# A minibinder for a Bacillaceae recombinase family protein

Our target was a recombinase family protein from Bacillaceae.

Target sequence: MVVIGYVRVNTLGQELELQVEKLNEYGCEKIFTEKQGGAKSEREELARALDSLREGDKLVIYKRDRLSRSTFELHKIEKELQERGIGLVFIKEQIDFTTTAGKLMLTMPGVLQNLKGT

Starting binder sequence: NLNYMMLRELAKFFPGDISRFVLGFVQKLEDNQDQPVAVMKDAVDEYERRFGELEPEAEPGIGLAMLFFDPVRAAADQLEAEEEAEAEAANQ

The two are predicted to dock like this:
Amino acid sequence: MVVIGYVRVNTLGQELELQVEKLNEYGCEKIFTEKQGGAKSEREELARALDSLREGDKLVIYKRDRLSRSTFELHKIEKELQERGIGLVFIKEQIDFTTTAGKLMLTMPGVLQNLKGT
Amino acid sequence: NLNYMMLRELAKFFPGDISRFVLGFVQKLEDNQDQPVAVMKDAVDEYERRFGELEPEAEPGIGLAMLFFDPVRAAADQLEAEEEAEAEAANQ
Repeated sequence: MVVIGYVRVNTLGQELELQVEKLNEYGCEKIFTEKQGGAKSEREELARALDSLREGDKLVIYKRDRLSRSTFELHKIEKELQERGIGLVFIKEQIDFTTTAGKLMLTMPGVLQNLKGT
Repeated sequence: NLNYMMLRELAKFFPGDISRFVLGFVQKLEDNQDQPVAVMKDAVDEYERRFGELEPEAEPGIGLAMLFFDPVRAAADQLEAEEEAEAEAANQ
């Protein structure tokens, strides 16, 4: 099991040290760092982090909006990692998708649509 | 119904006041199956009013509760759009 961190900072680098400190305290072995406003590829380091992960590994992020501000994209990534058998943790929100609660949360969109009736 | 059972099971992971709120929400959904959009919208609005200023670090389960209401809001919006489209089709 490899524990990988991902950090995203604005162009001023604010909160970089806090995020890295929290990821190290969690036990991250490697940390991918992304700067907002990268030249050609949006979130190239996120893609590299996701490509480096294998089943049984864990991705750890300081807080959820460091991964994305799009609810649709967040759900897509969260679901993808679950399907690959990769753990996902948001430290500040205290969310861990390896738990029973976290796994059940990923089924919510389908459950709620089923309540529409005939 | 398995859908309502699963929503009630999720409520057990939230702090006490939020858990009770969510259980009430699920009961209202089950009791008002002809008005799911209204129930969901009212619940999202009331959740934000009562609990929206809570910090997720304050206690385990607050972050999960915030995560719970994202898909509720999305489902309400999707179902409302579907109802509006069906009503427009019926008027043609």

Every structure and every change in binding described here was computed, not measured.

## Helix 1 and the loop before helix 4

We began with L7A, at a leucine in the binder's helix 1 that rested against target M108 and V111. According to the prediction, the mutation made the binder worse at holding the target. Alanine only grazed M108, so it was probably too small to cover this hydrophobic patch. Leucine stayed.

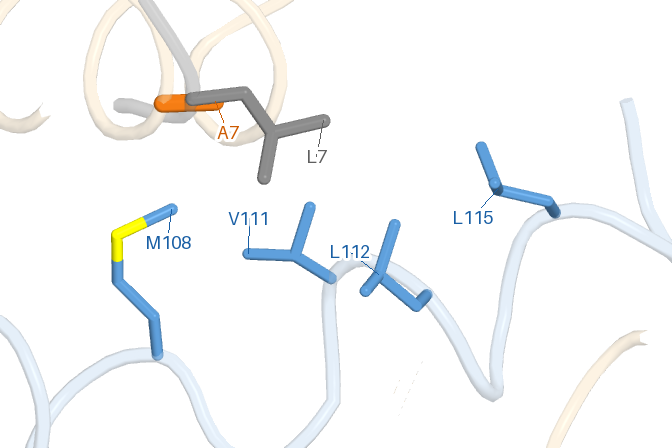
L7A, with the old side chain in gray, the new one in orange, and target M108, V111, L112 and L115 in blue. The close-ups each come from a single predicted structure, whose polar contacts are dashed; the text counts only contacts that most of the models share.

Now consider E57Q/L79Q. Binder loop residue E57 formed a salt bridge with target K92 and a backbone hydrogen bond to Q94, while L79, in helix 4, touched target K116. Predicted affinity fell sharply, and the binder could no longer be placed reliably. Losing the charge pair may have contributed, but either mutation could have been responsible. Neither was kept.

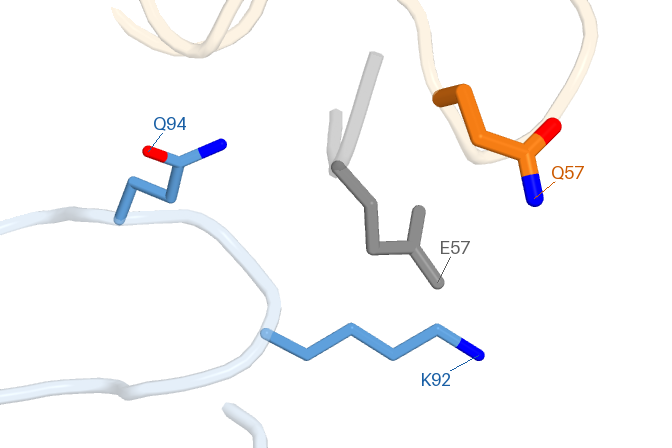
E57Q, laid onto the earlier design's pose, with target K92 and Q94.

L7F/E57D enlarged the leucine facing target M108 and V111 and shortened the acid paired with target K92. Modelled binding deteriorated severely, leaving no trustworthy pose. The ring may have crowded the patch, or aspartate may have fallen short of its partner. Both were dropped.

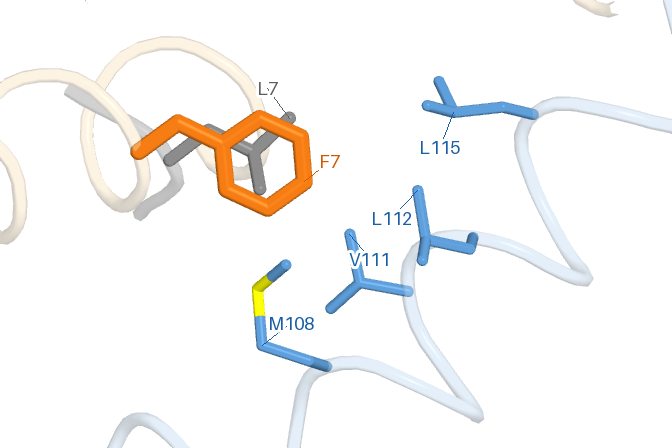
L7F with target M108, V111, L112 and L115.

L10I/E86Q changed a helix 1 leucine lying against target L104, M105 and M108, and a helix 4 glutamate with no lasting contact. This candidate showed essentially unchanged predicted binding and was set aside. Isoleucine lost M105 but kept the other two, apparently enough hydrophobic cover.

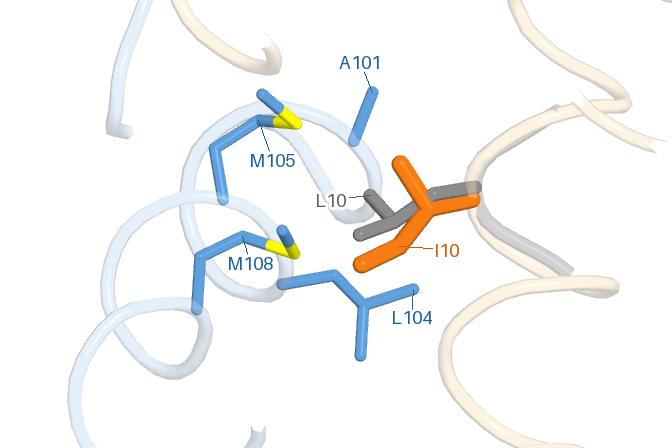
L10I with target A101, L104, M105 and M108.

Next came N3P/F25L. Binder N3, at the start of helix 1, touched target V111, while F25, in helix 2, had no regular partner on the target. According to the prediction, this pair made the binder better at holding on, and it became the best design so far.

The proline only brushed target V111 and L115, and the leucine remained out of steady contact. Elsewhere, binder L67 gained target R64, while binder M6 and M40 lost target T107 and L112, respectively. Proline can suit a helix's first turn, but the contacts did not tell us which mutation helped.

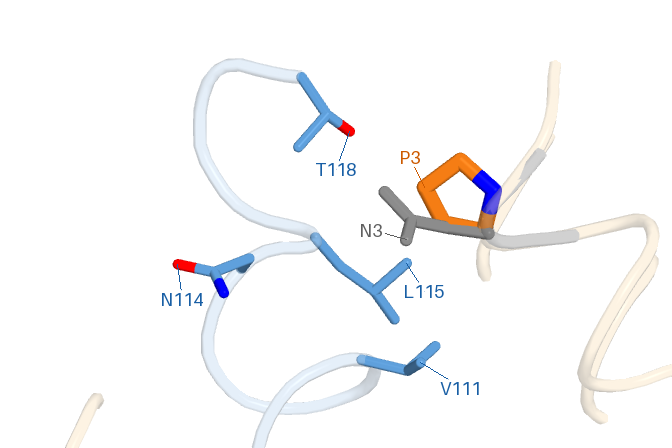
N3P with target V111, N114, L115 and T118.

## The middle of helix 4

D70N removed the charge from a binder aspartate that formed a salt bridge with target R64 and touched T71. Relative to the best design so far, computed affinity was greatly lowered. Asparagine is nearly the same size, yet it hardly met R64, and binder L67 also lost that arginine. This suggested that the charge mattered, and aspartate stayed.

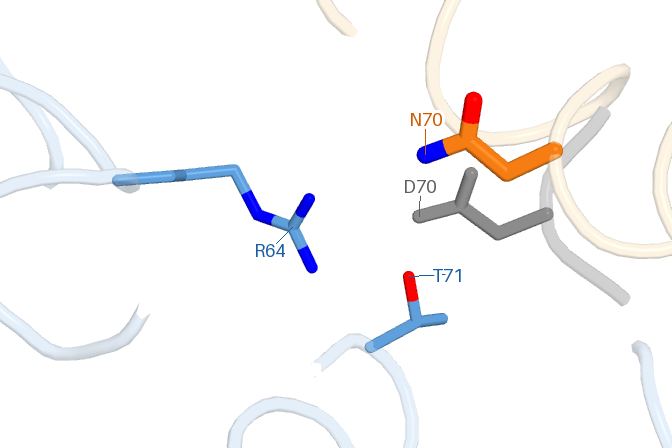
D70N with target R64 and T71.

A74E put an acid one turn further along, where alanine had no persistent target contact. Predicted binding held steady. The glutamate formed a hydrogen bond to target H75, perhaps only repaying the cost of shedding water, and it was not kept.

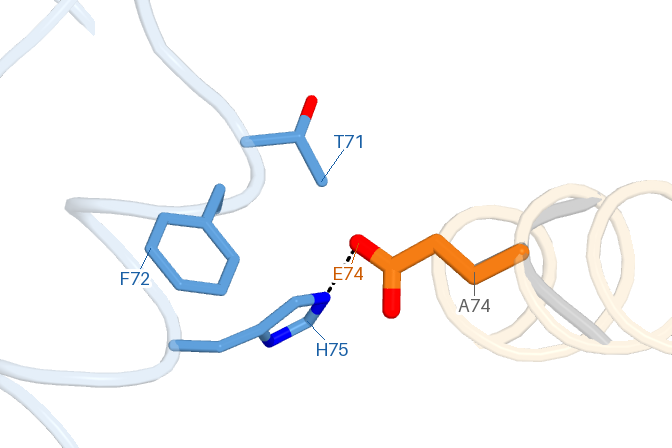
A74E with target T71, F72 and H75.

P71F replaced a proline within the binder's helix 4 that sat against target M108, P109 and L112. The variant showed better predicted binding and became the best design so far, now carrying N3P/F25L/P71F.

Phenylalanine kept target P109 and reached T71, H75 and M105. Binder L29, M40 and L64 also picked up target L115, L112 and I95, respectively, although binder L7 lost target L112. The new reach may have helped, as may removing proline, which interrupts a helix's backbone hydrogen bonds.

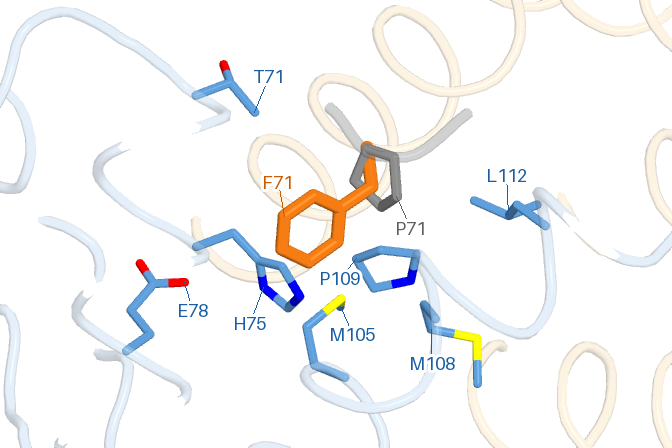
P71F with target T71, H75, E78, M105, M108, P109 and L112.

## Helices 1, 2 and 4

L25F/R73K restored phenylalanine in helix 2 and exchanged basic residues in helix 4. Neither old side chain engaged the target consistently. According to the prediction, the binder was no better or worse for it. The replacements made no lasting contacts either, which probably explained the result, and neither was adopted.

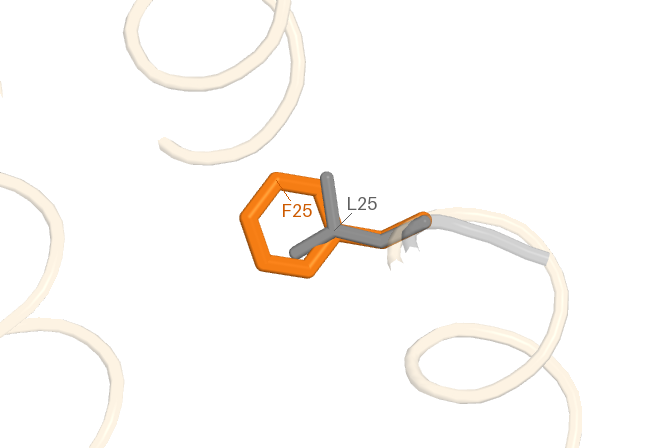
L25F, with no target residue close enough to be drawn.

Consider L7V, at the binder leucine that now touched target M108, V111 and L115. Expected affinity was neither raised nor lowered, so leucine remained. Valine only skimmed M108 and V111. It may have preserved enough bulk where alanine had not, though the two were tried in different backgrounds.

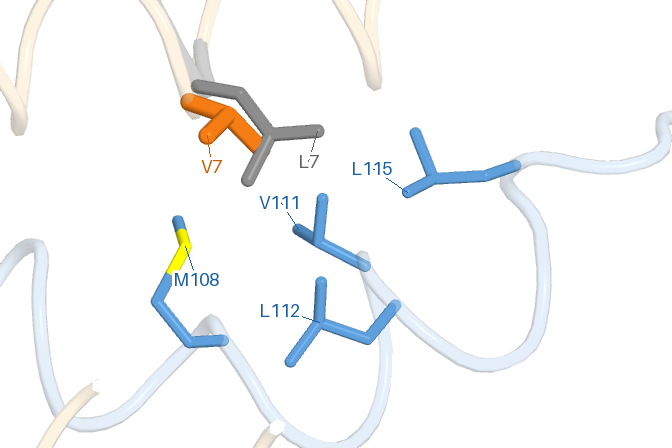
L7V with target M108, V111, L112 and L115.

Y4R/E9L altered helix 1, where the tyrosine leaned on target L115 and the glutamate just reached target L104. Modelled binding stayed level. Leucine settled against L104, but arginine made little contact with L115. Binder Q78 gained a hydrogen bond to target Q113, while binder L7 lost target M108. Gains and losses may have cancelled, and the pair was left behind.

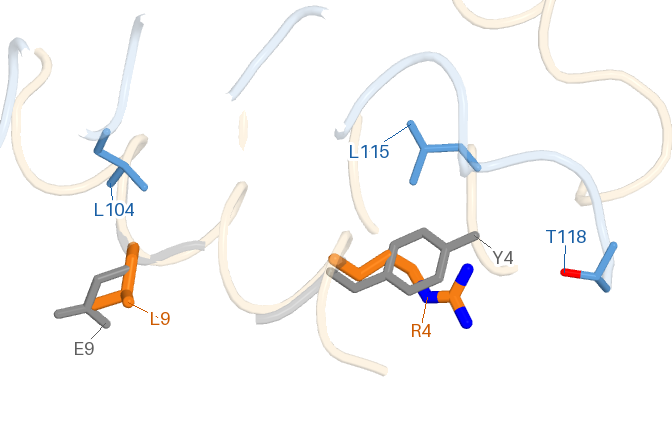
Y4R/E9L with target L104, L115 and T118.

F71Y added a hydroxyl to the binder ring lying against target T71, H75, M105 and P109. The variant showed unchanged predicted binding. Tyrosine kept those contacts and added hydrogen bonds to target H75 and E78, which may simply have replaced bonds to water. Phenylalanine stayed.

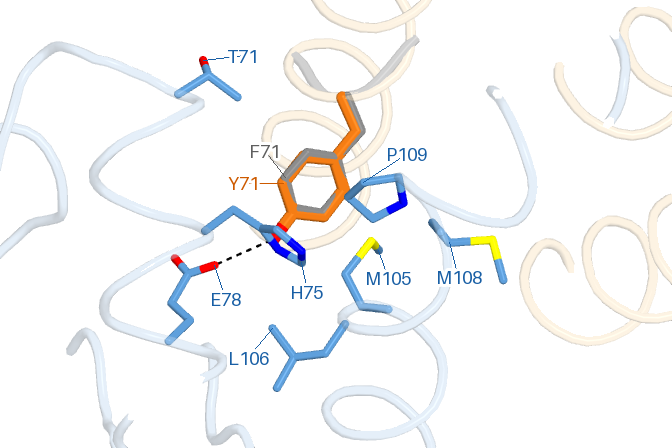
F71Y with target T71, H75, E78, M105, L106, M108 and P109.

L10F/F71D enlarged the binder leucine touching target L104, M105 and M108, and put an acid in place of the ring touching target T71, H75, M105 and P109. According to the prediction, the binder held the target about as well, and neither mutation was retained.

Binder F10 kept the leucine's partners, while D71 formed a hydrogen bond to target H75 and still touched M105 and P109. A ring at binder position 71 looked dispensable, although the other mutation might have compensated.

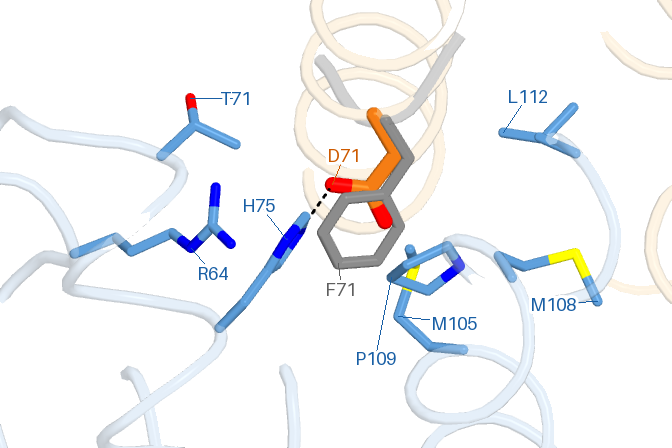
F71D with target R64, T71, H75, M105, M108, P109 and L112.

## The rim of the interface

Take G16P, at a helix 2 glycine without a stable target contact. Computed affinity was about the same as for the best design so far. Proline found no partner either, so stiffening the backbone here seemed to matter little. Glycine stayed.

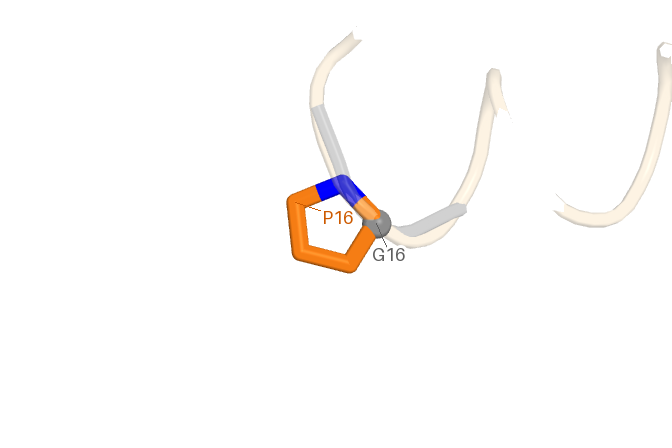
G16P, with no target residue near enough to be shown.

E9K/E86Y replaced two binder glutamates: E9 grazed target L104, and E86 by now formed a salt bridge with target K116. Predicted binding held steady, and the pair was not kept. Lysine lay against L104, presumably through its hydrocarbon stem, while tyrosine made no lasting contact. That salt bridge appeared expendable, at least in this combination.

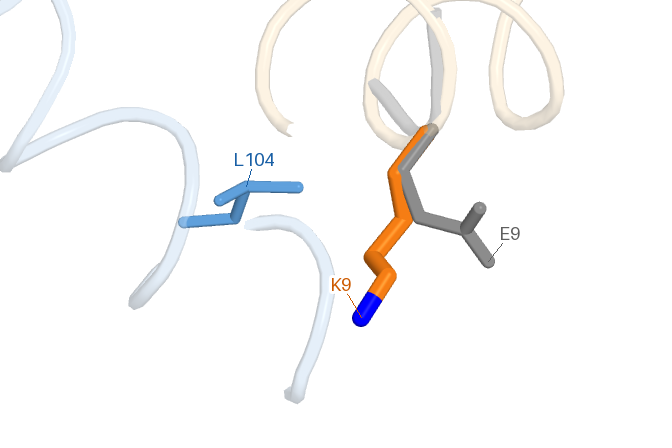
E9K with target L104.

Y4L exchanged the binder tyrosine resting on target L115 for a smaller hydrophobic residue. The variant showed similar modelled binding and was passed over. Leucine only brushed L115, and binder L7 traded target M108 for L112. As with arginine earlier, close contact from position 4 seemed unnecessary.

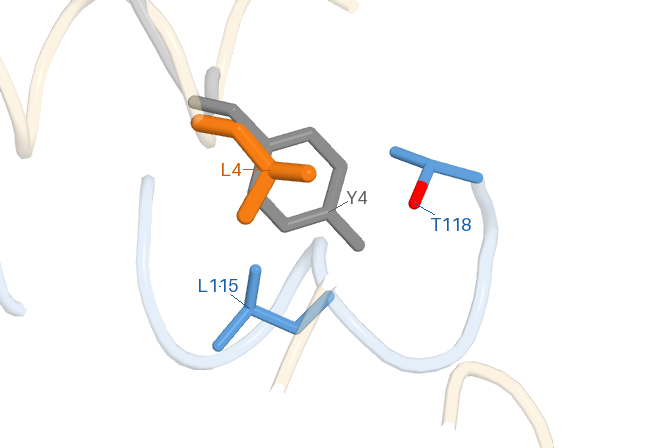
Y4L with target L115 and T118.

## Helix 4 around target M105

L64V shortened a binder leucine that touched target I95 and M105. According to the prediction, it weakened the binder's hold, so leucine stayed. Valine kept M105 but lost I95. Its shorter reach was a likely cause, and its lower preference for helices may have added to the cost.

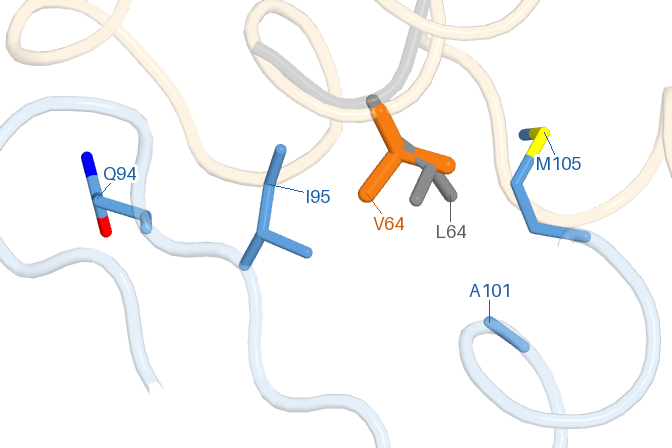
L64V with target Q94, I95, A101 and M105.

Consider L67G/E86L. Binder L67 nestled among target R64, I95, F97 and M105, and binder E86 paired with target K116. Predicted affinity neither rose nor fell appreciably, and the mutations were not carried forward. Glycine scarcely touched R64 and M105, and the salt bridge to K116 disappeared. The contacts did not explain why so much loss was tolerated.

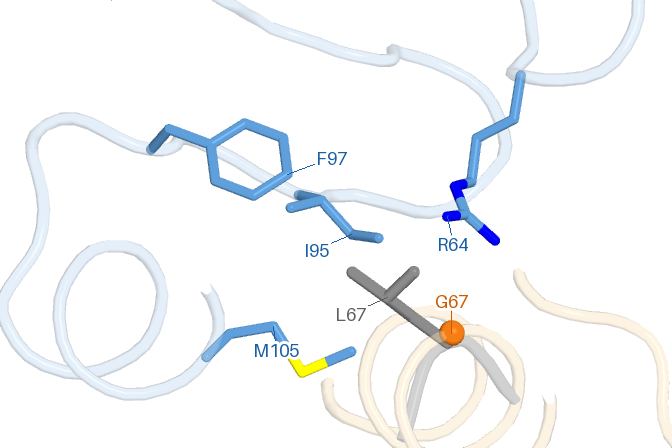
L67G with target R64, I95, F97 and M105.

F71D, this time alone, removed the binder ring from target T71, H75, M105 and P109. Computed binding held steady, and phenylalanine remained. Aspartate formed a hydrogen bond to H75 and touched M105. Since phenylalanine, tyrosine and aspartate fared alike, the earlier gain probably came from removing proline or reaching those shared partners, rather than from the ring itself.

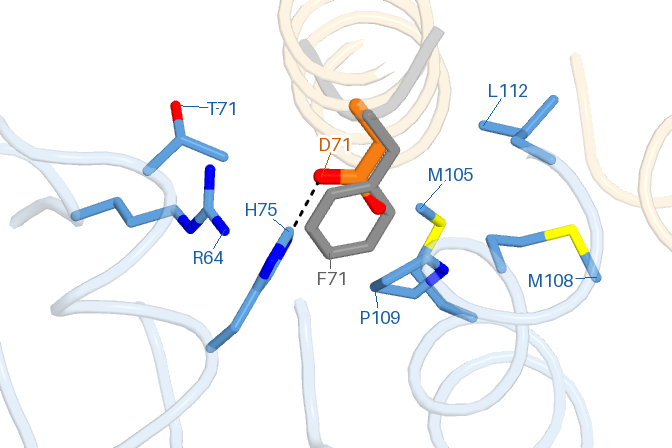
F71D with target R64, T71, H75, M105, M108, P109 and L112.

## The whole interface

The best design overall carried N3P/F25L/P71F. It was predicted to bind far better than the starting binder, and its interface was modelled with confidence.

Final binder sequence: NLPYMMLRELAKFFPGDISRFVLGLVQKLEDNQDQPVAVMKDAVDEYERRFGELEPEAEPGIGLAMLFFDFVRAAADQLEAEEEAEAEAANQ

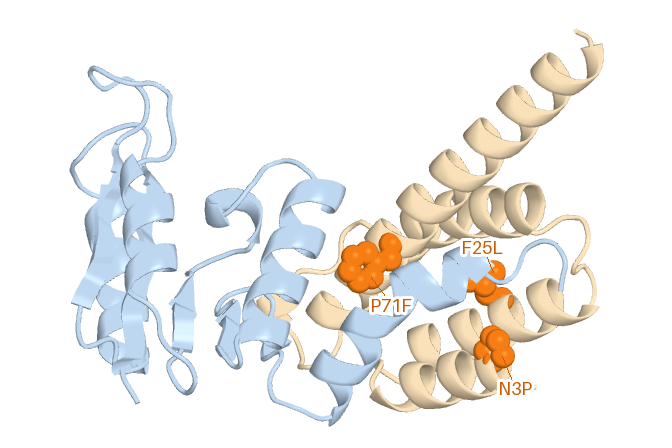
The final complex, with the target in pale blue, the binder in pale orange and the side chains of N3P/F25L/P71F as orange spheres.

So what did this target want? The predictions favored a hydrophobic face, built mainly from binder helices 1 and 4, over target I95, L104, M105, M108, V111 and L112. They preferred leucine to valine at binder position 64. Position 7 accepted leucine or valine, and position 10 accepted leucine or, in paired mutations, isoleucine or phenylalanine.

Beside that face, they favored a negative charge at binder position 70, opposite target R64, and a residue other than proline at 71 that could reach target H75 and M105. Binder P3 and L25 were supported only as a pair. Keeping binder E57 opposite target K92 looked prudent, though it was never changed alone.

Extra hydrogen bonds around target H75 brought no predicted gain. The changes to avoid, on these predictions, were shrinking binder L7 to alanine, shortening L64, neutralizing D70, and the combinations E57Q/L79Q and L7F/E57D.